# Mutating a minibinder against a LysR family regulator

The target is a LysR family transcriptional regulator from Alphaproteobacteria.

Target sequence: MEMFQVRYVLAAAKMLNFTKAATDCNVSQPALTKAVKTLEGELGAPLFHREGKRVLLSEFGRSILPHLQQIMQEAMQPGRHPFARA

Starting binder sequence: SPMSLKIIEKLLDAFVKEVVKIAKEEKIDDKDVKKYVKKSLKKILKNAGGDEDSKEYKKLKKKLLKKFDKLLEKAKNQ

Predicted starting complex, target first:
Amino acid sequence: MEMFQVRYVLAAAKMLNFTKAATDCNVSQPALTKAVKTLEGELGAPLFHREGKRVLLSEFGRSILPHLQQIMQEAMQPGRHPFARA
Amino acid sequence: SPMSLKIIEKLLDAFVKEVVKIAKEEKIDDKDVKKYVKKSLKKILKNAGGDEDSKEYKKLKKKLLKKFDKLLEKAKNQ
Repeated sequence: MEMFQVRYVLAAAKMLNFTKAATDCNVSQPALTKAVKTLEGELGAPLFHREGKRVLLSEFGRSILPHLQQIMQEAMQPGRHPFARA
Repeated sequence: SPMSLKIIEKLLDAFVKEVVKIAKEEKIDDKDVKKYVKKSLKKILKNAGGDEDSKEYKKLKKKLLKKFDKLLEKAKNQ
């Protein structure tokens, strides 16, 4: 699992639209979708599913999302921390 | 409910790899990087809903710190 995959999943969870999430990440929609599918395979369950035309978080997606957010925040901590860059 | 240990390990593995990458790019002292990783691993494990003092979590933390040390050493040789 790579942090760029986490970043793409977080954007998809925010937008609930893979085209908009891909734009937000400055990648193609196929590249974003591939990264999401790869992460779902590594975690062993879908993070998203479709109901009609809508993209929704799965139950597993809703449960894991706060933990994905936390590891992104801890890895990218700016400010006055030893890793901090403003 | 607590997240599975297998999923927690995958999350922490991704975190450790990213921190090593940033530490190399920013040329941050290894001692400071390791101190931060220890603090962050404790926080992440606690928020995952497990007993951070359990045998299983202590074993996982030890495994991840060993991986972190190996990745730091590898980054110095590049």

All structures and outcomes here are model predictions, and none is an experimental measurement.

1. The starting binder, our first working design, takes glutamine in place of Met3, which rests on the target's Ile64 and His67, and alanine in place of Val19, which touches the target's Phe83. Grafting on these mutations loosens the predicted grip. Neither new residue keeps a steady contact, probably because one is too polar and the other too short. Both are dropped.

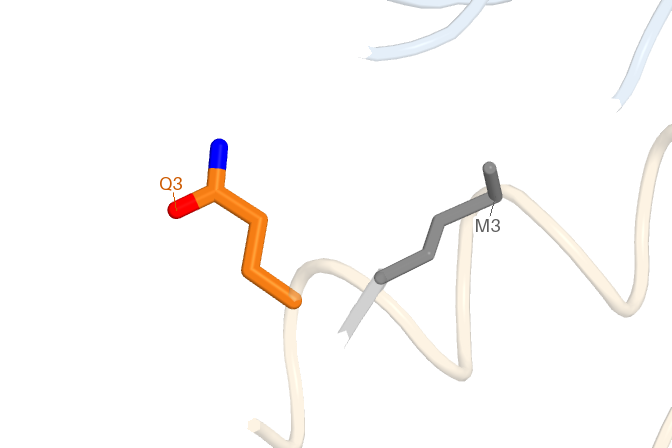
Glutamine (orange) replaces binder Met3 (gray, overlaid on the new pose), with no target residue (blue in close-ups) near enough to draw. Here and below, any dashes link polar atoms that lie close in one sampled model; a bond that most other predictions lack is treated as absent in the text.

2. Next come arginine in place of Lys10, which lies against the target's Glu42, and proline in place of Phe15, which covers the target's Glu74 and Ala75. Adding them should make binding far weaker, so the working design stands. The model cannot place this variant reliably. Proline is a plausible cause, since it removes a broad ring and interrupts the first helix's backbone hydrogen bonding.

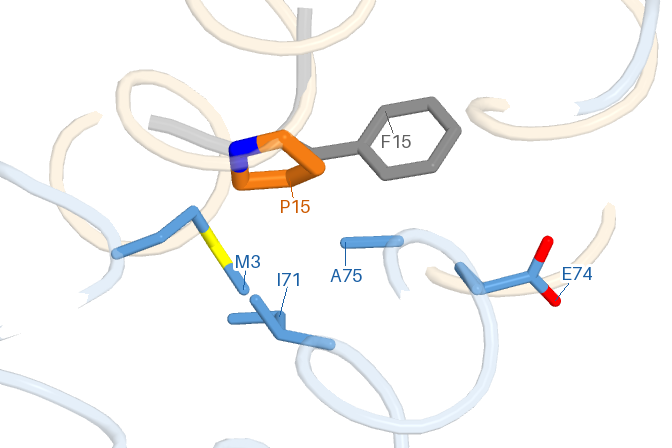
Proline replaces binder Phe15, near target Met3, Ile71, Glu74 and Ala75.

3. This step puts leucine in place of Met3, beside the target's Ile64 and His67, and tyrosine in place of Asp32, a second-helix residue with no lasting contact. The variant's predicted affinity comes out ahead, and it becomes the working design. Leu3 still touches the target's His67, while Tyr32 reaches the target's Phe83 and Ala84. The added nonpolar surface may explain the gain, though neither mutation is tested alone.

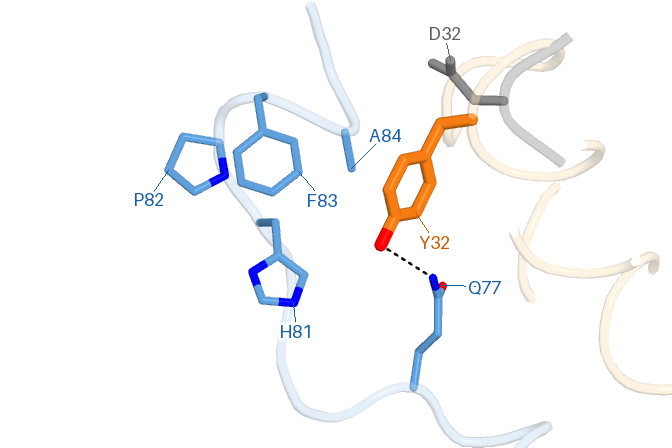
Tyrosine replaces binder Asp32, near target His81, Phe83 and Ala84.

4. We try arginine in place of Lys10, next to the target's Glu42, with lysine in place of Ala14, which touches the target's Met1. The computed effect on binding is a large reduction, and the pair is discarded. No dependable pose emerges. Lys14 may force a charge into a tight, greasy spot, but Arg10, shared with step 2, is also suspect.

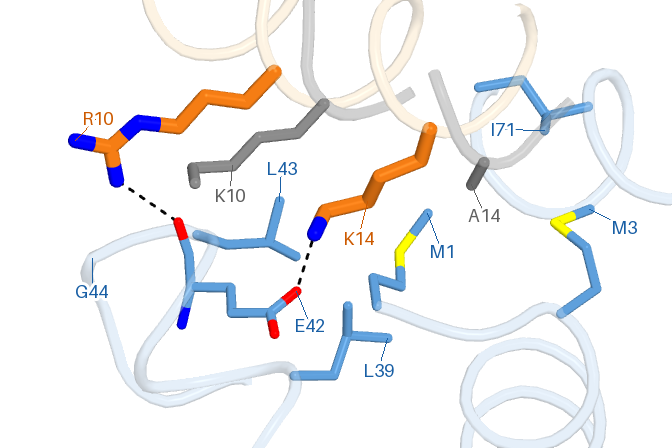
Arginine and lysine replace binder Lys10 and Ala14, near target Met1, Met3, Glu42 and Ile71.

5. The binder receives methionine in place of Ile7, which contacts the target's Phe60, and tyrosine in place of Ile44, which sits on the target's Gln70, Ile71 and Glu74. With the working design as baseline, predicted affinity falls sharply, so neither stays. Met7 keeps its partner, and Tyr44 trades the target's Glu74 for His67. Binder Leu11, Glu18 and Val19 each lose a contact, suggesting that the ring disturbs the fit nearby.

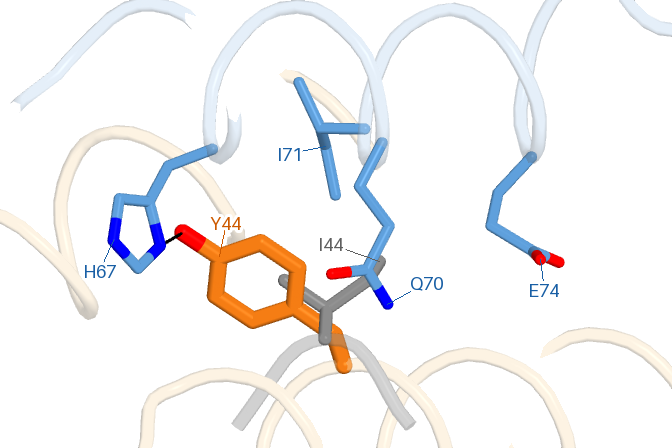
Tyrosine replaces binder Ile44, near target His67, Gln70, Ile71 and Glu74.

6. Here we put glutamine in place of Ile44, over the target's Gln70, Ile71 and Glu74, and leucine in place of Asn47, which hydrogen-bonds to the target's Gln70. This variant is predicted to bind much less tightly and is set aside. Gln44 hydrogen-bonds to the target's His67, but Leu47 cannot keep asparagine's bond. The pose shifts, and binder Lys17 loses its links to the target's Met1 and Glu2. The original arrangement of polar and nonpolar groups seems better matched.

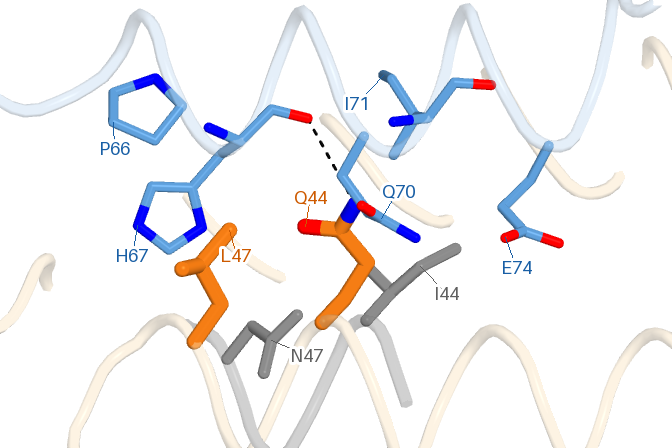
Glutamine and leucine replace binder Ile44 and Asn47, near target His67, Gln70 and Ile71.

7. Now come lysine in place of Leu11, which touches the target's Met1 and Ile71, and serine in place of Ala14, also against that methionine. Grafting them on greatly loosens the modelled grip, and both are rejected. The binder's position becomes uncertain. Burying charged and polar groups here probably costs their contact with water without supplying new partners.

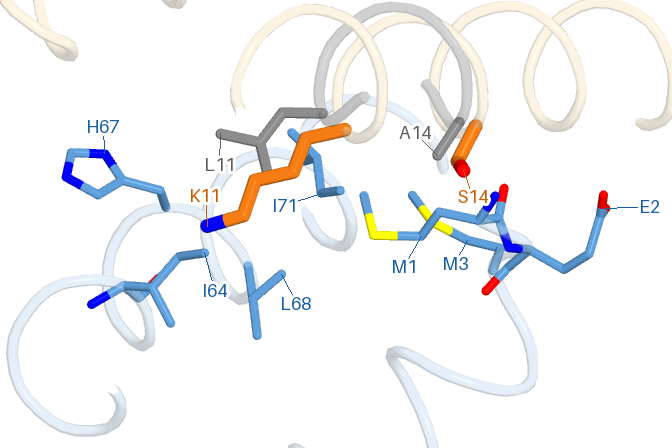
Lysine and serine replace binder Leu11 and Ala14, overlaid on the earlier pose near target Met1, His67 and Ile71.

8. We put tryptophan in place of Tyr32, which lies on the target's Phe83 and Ala84, and threonine in place of Ile44, on the target's Gln70, Ile71 and Glu74. These mutations should make binding weaker, so the working design is unchanged. Trp32 meets the target's Pro78, His81 and Ala84, while Thr44 makes only a hydrogen bond to the target's Gln70. Losing isoleucine's nonpolar coverage is a likely cost.

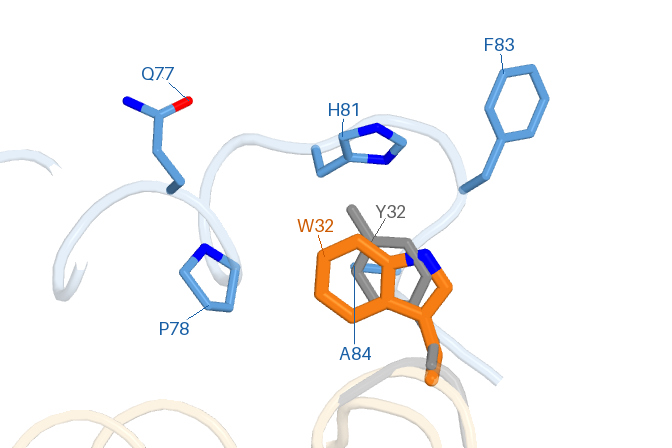
Tryptophan replaces binder Tyr32, near target Pro78, His81 and Ala84.

9. The next pair is leucine in place of Lys10, against the target's Glu42, and arginine in place of Lys43, which forms a salt bridge with the target's Glu74. Predicted affinity comes out ahead, and both join the working design. Leu10 touches the target's Met1 as well as Glu42, and Arg43 preserves the bridge. Binder Leu3, Ile7 and Leu11 each gain a contact, suggesting a snugger fit, though the credit cannot be divided.

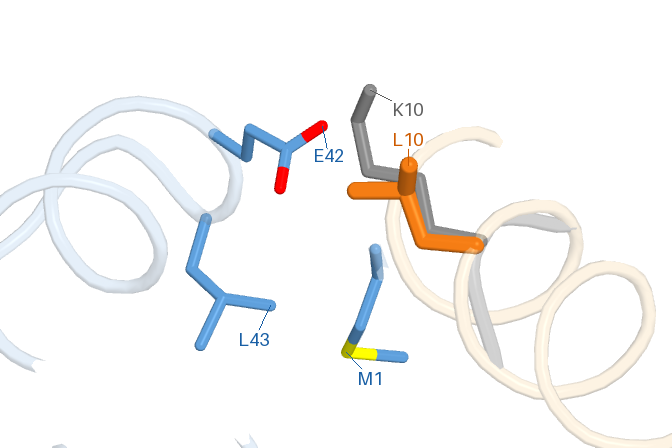
Leucine replaces binder Lys10, near target Met1, Glu42 and Leu43.

10. This step places asparagine in place of Arg43, the partner of the target's Glu74, and leucine in place of Ala48, which grazes the target's His67. The modelled effect is a reduction in binding, and neither is kept. Leu48 settles against the histidine, but short, neutral Asn43 hardly reaches the target. The lost charge pair probably outweighs the new contact.

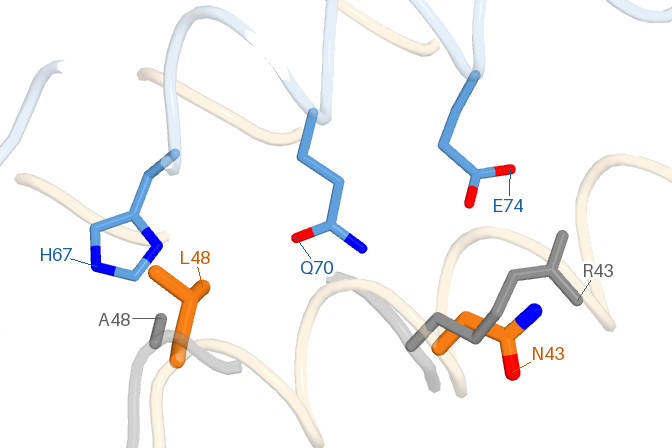
Asparagine and leucine replace binder Arg43 and Ala48, near target His67, Gln70 and Glu74.

11. We introduce tyrosine in place of Leu11, nestled among the target's Met1, His67 and Ile71, and phenylalanine in place of Glu18, which touches the target's Met3 and Ala75. Against the working design, they lower predicted affinity steeply and are dropped. No trustworthy pose is found, so crowding by the two rings is only a guess.

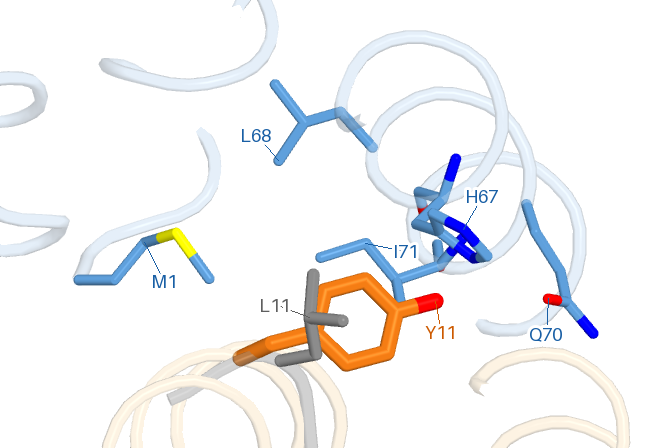
Tyrosine replaces binder Leu11, overlaid on the earlier pose near target Met1, His67 and Ile71.

12. Next are valine in place of Leu11, among the target's Met1, His67 and Ile71, and arginine in place of Ala14, beside the same methionine. The variant is expected to bind far less tightly and is discarded. Val11 loses the target's Met1. Arg14 bonds to that residue's backbone and to the target's Glu2, while binder Lys17 loses those very links. Arginine apparently displaces existing interactions.

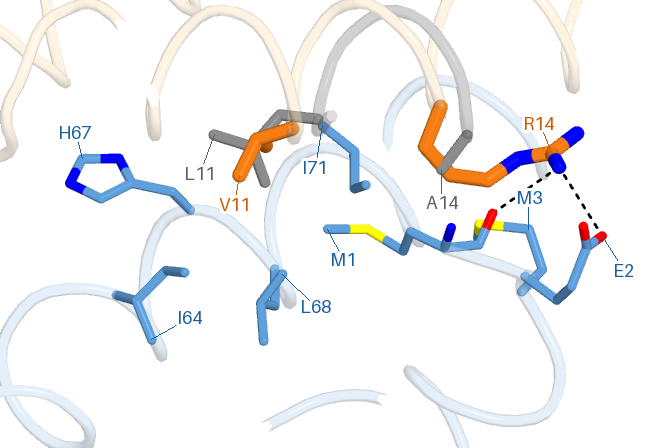
Valine and arginine replace binder Leu11 and Ala14, near target Met1, Glu2, His67 and Ile71.

13. We try tyrosine in place of Leu3, on the target's Ile64 and His67, with leucine in place of Ala14, on the target's Met1. Grafting these on loosens the computed grip, so the working design holds. Tyr3 hydrogen-bonds to the target's Ser63 and His67, and Leu14 spreads onto the target's Glu2, Met3 and Ile71. Yet binder Ile7, Leu10 and Leu11 each lose a contact, as though the extra bulk props the helix away.

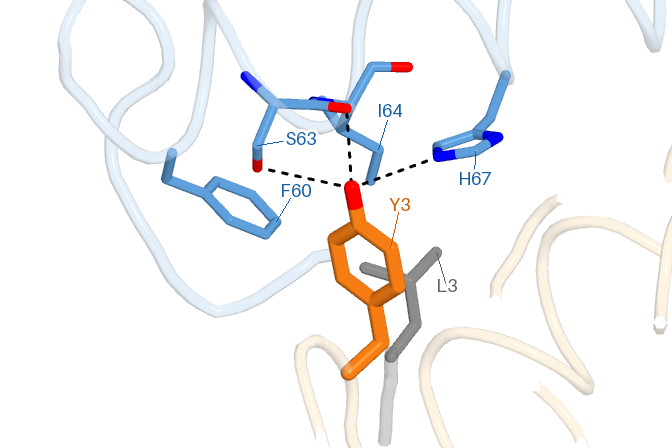
Tyrosine replaces binder Leu3, near target Phe60, Ser63, Ile64 and His67.

14. The binder takes tyrosine in place of Phe15, over the target's Ile71, Glu74 and Ala75, and serine in place of Glu26, which forms a salt bridge with the target's Arg85. Binding should be about the same, and the pair is not adopted. Tyr15 keeps the ring's contacts. Ser26 gives up the bridge, which may be worth little against a flexible tail.

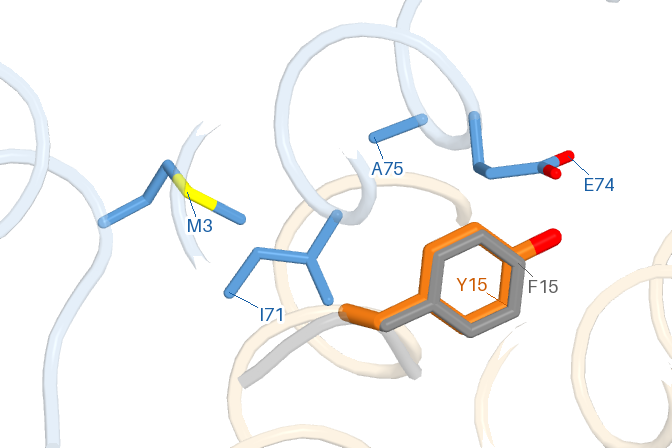
Tyrosine replaces binder Phe15, near target Ile71, Glu74 and Ala75.

15. Here come tryptophan in place of Ile28, a loop residue on the target's Pro78 and Ala84, and lysine in place of Tyr36, which hydrogen-bonds to the target's Glu74 and leans on its Gln77 and Pro78. Predicted affinity comes out roughly even, leaving the working design unchanged. Trp28 retains only the proline, and Lys36 merely brushes the target. The contacts do not explain why this costs so little.

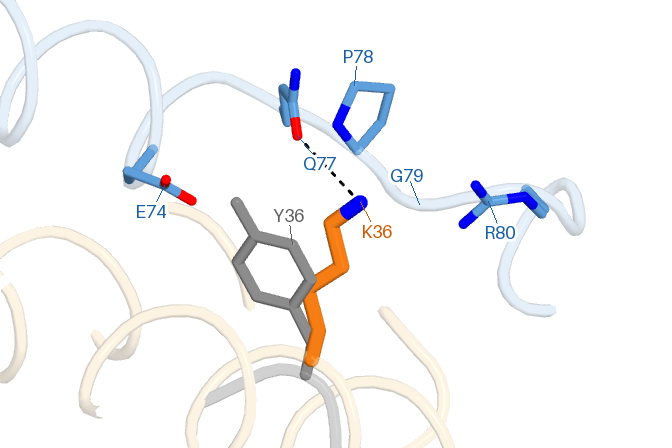
Lysine replaces binder Tyr36, near target Glu74, Gln77, Pro78 and Gly79.

16. We pair lysine in place of Tyr36, a partner of the target's Glu74, with lysine in place of Ile28, on the target's Pro78 and Ala84. The computed effect is about neutral, and neither is carried forward. Lys36 again scarcely makes contact, and Lys28 approaches the target's like-charged Arg80. This edge of the interface appears forgiving.

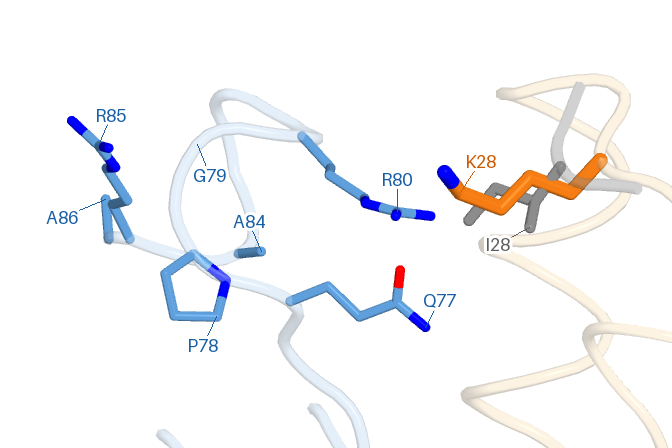
Lysine replaces binder Ile28, near target Pro78, Arg80 and Ala84.

17. This step puts isoleucine in place of Val19, on the target's Ala75, and aspartate in place of Glu26, paired with the target's Arg85. Predicted affinity stays near baseline, so the working design remains. Ile19 adds a contact with the target's Pro78, while Asp26 loses the salt bridge, again suggesting that it is dispensable.

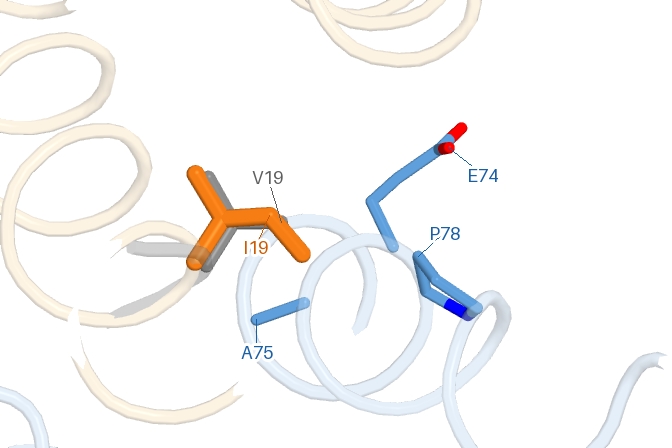
Isoleucine replaces binder Val19, near target Glu74, Ala75 and Pro78.

The best design carries Leu3 and Tyr32 from step 3, and Leu10 and Arg43 from step 9. Its interface is modelled with confidence, and it is predicted to bind far better than the starting binder.

Final sequence: SPLSLKIIELLLDAFVKEVVKIAKEEKIDDKYVKKYVKKSLKRILKNAGGDEDSKEYKKLKKKLLKKFDKLLEKAKNQ

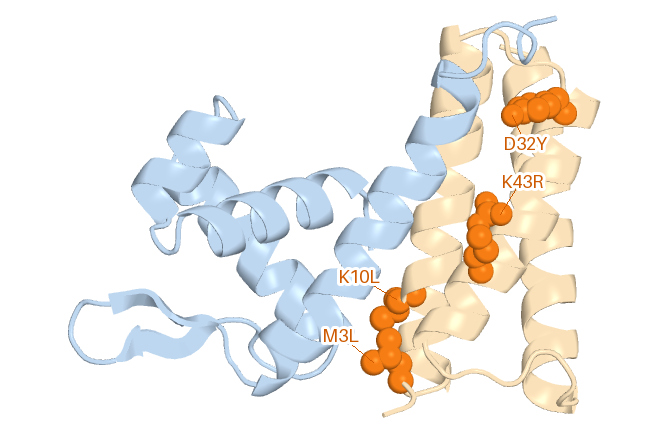
The final complex shows the target in pale blue, the binder in pale orange and the mutated side chains as orange spheres.

Since every mutation came with a partner, the lessons for single positions are inferences. The predictions favor a close nonpolar fit against the target's Met1, Phe60, Ile64, His67, Ile71 and Ala75. On the binder, that means leucine at 3, 10 and 11, isoleucine at 7 and 44, a small alanine at 14, and an aromatic ring at 15. Tyrosine at 32 extends the fit onto the target's tail.

The favored polar contacts join binder Lys17 to the target's Met1 and Glu2, a positive residue at binder position 43 to the target's Glu74, and binder Asn47 to the target's Gln70. Binder positions 26, 28 and 36 appear tolerant.

The predictions argue against replacing the binder's Leu11, Ala14 or Ile44, and against arginine at 10 or proline at 15. They also disfavor bulky residues that gain contacts at their neighbors' expense.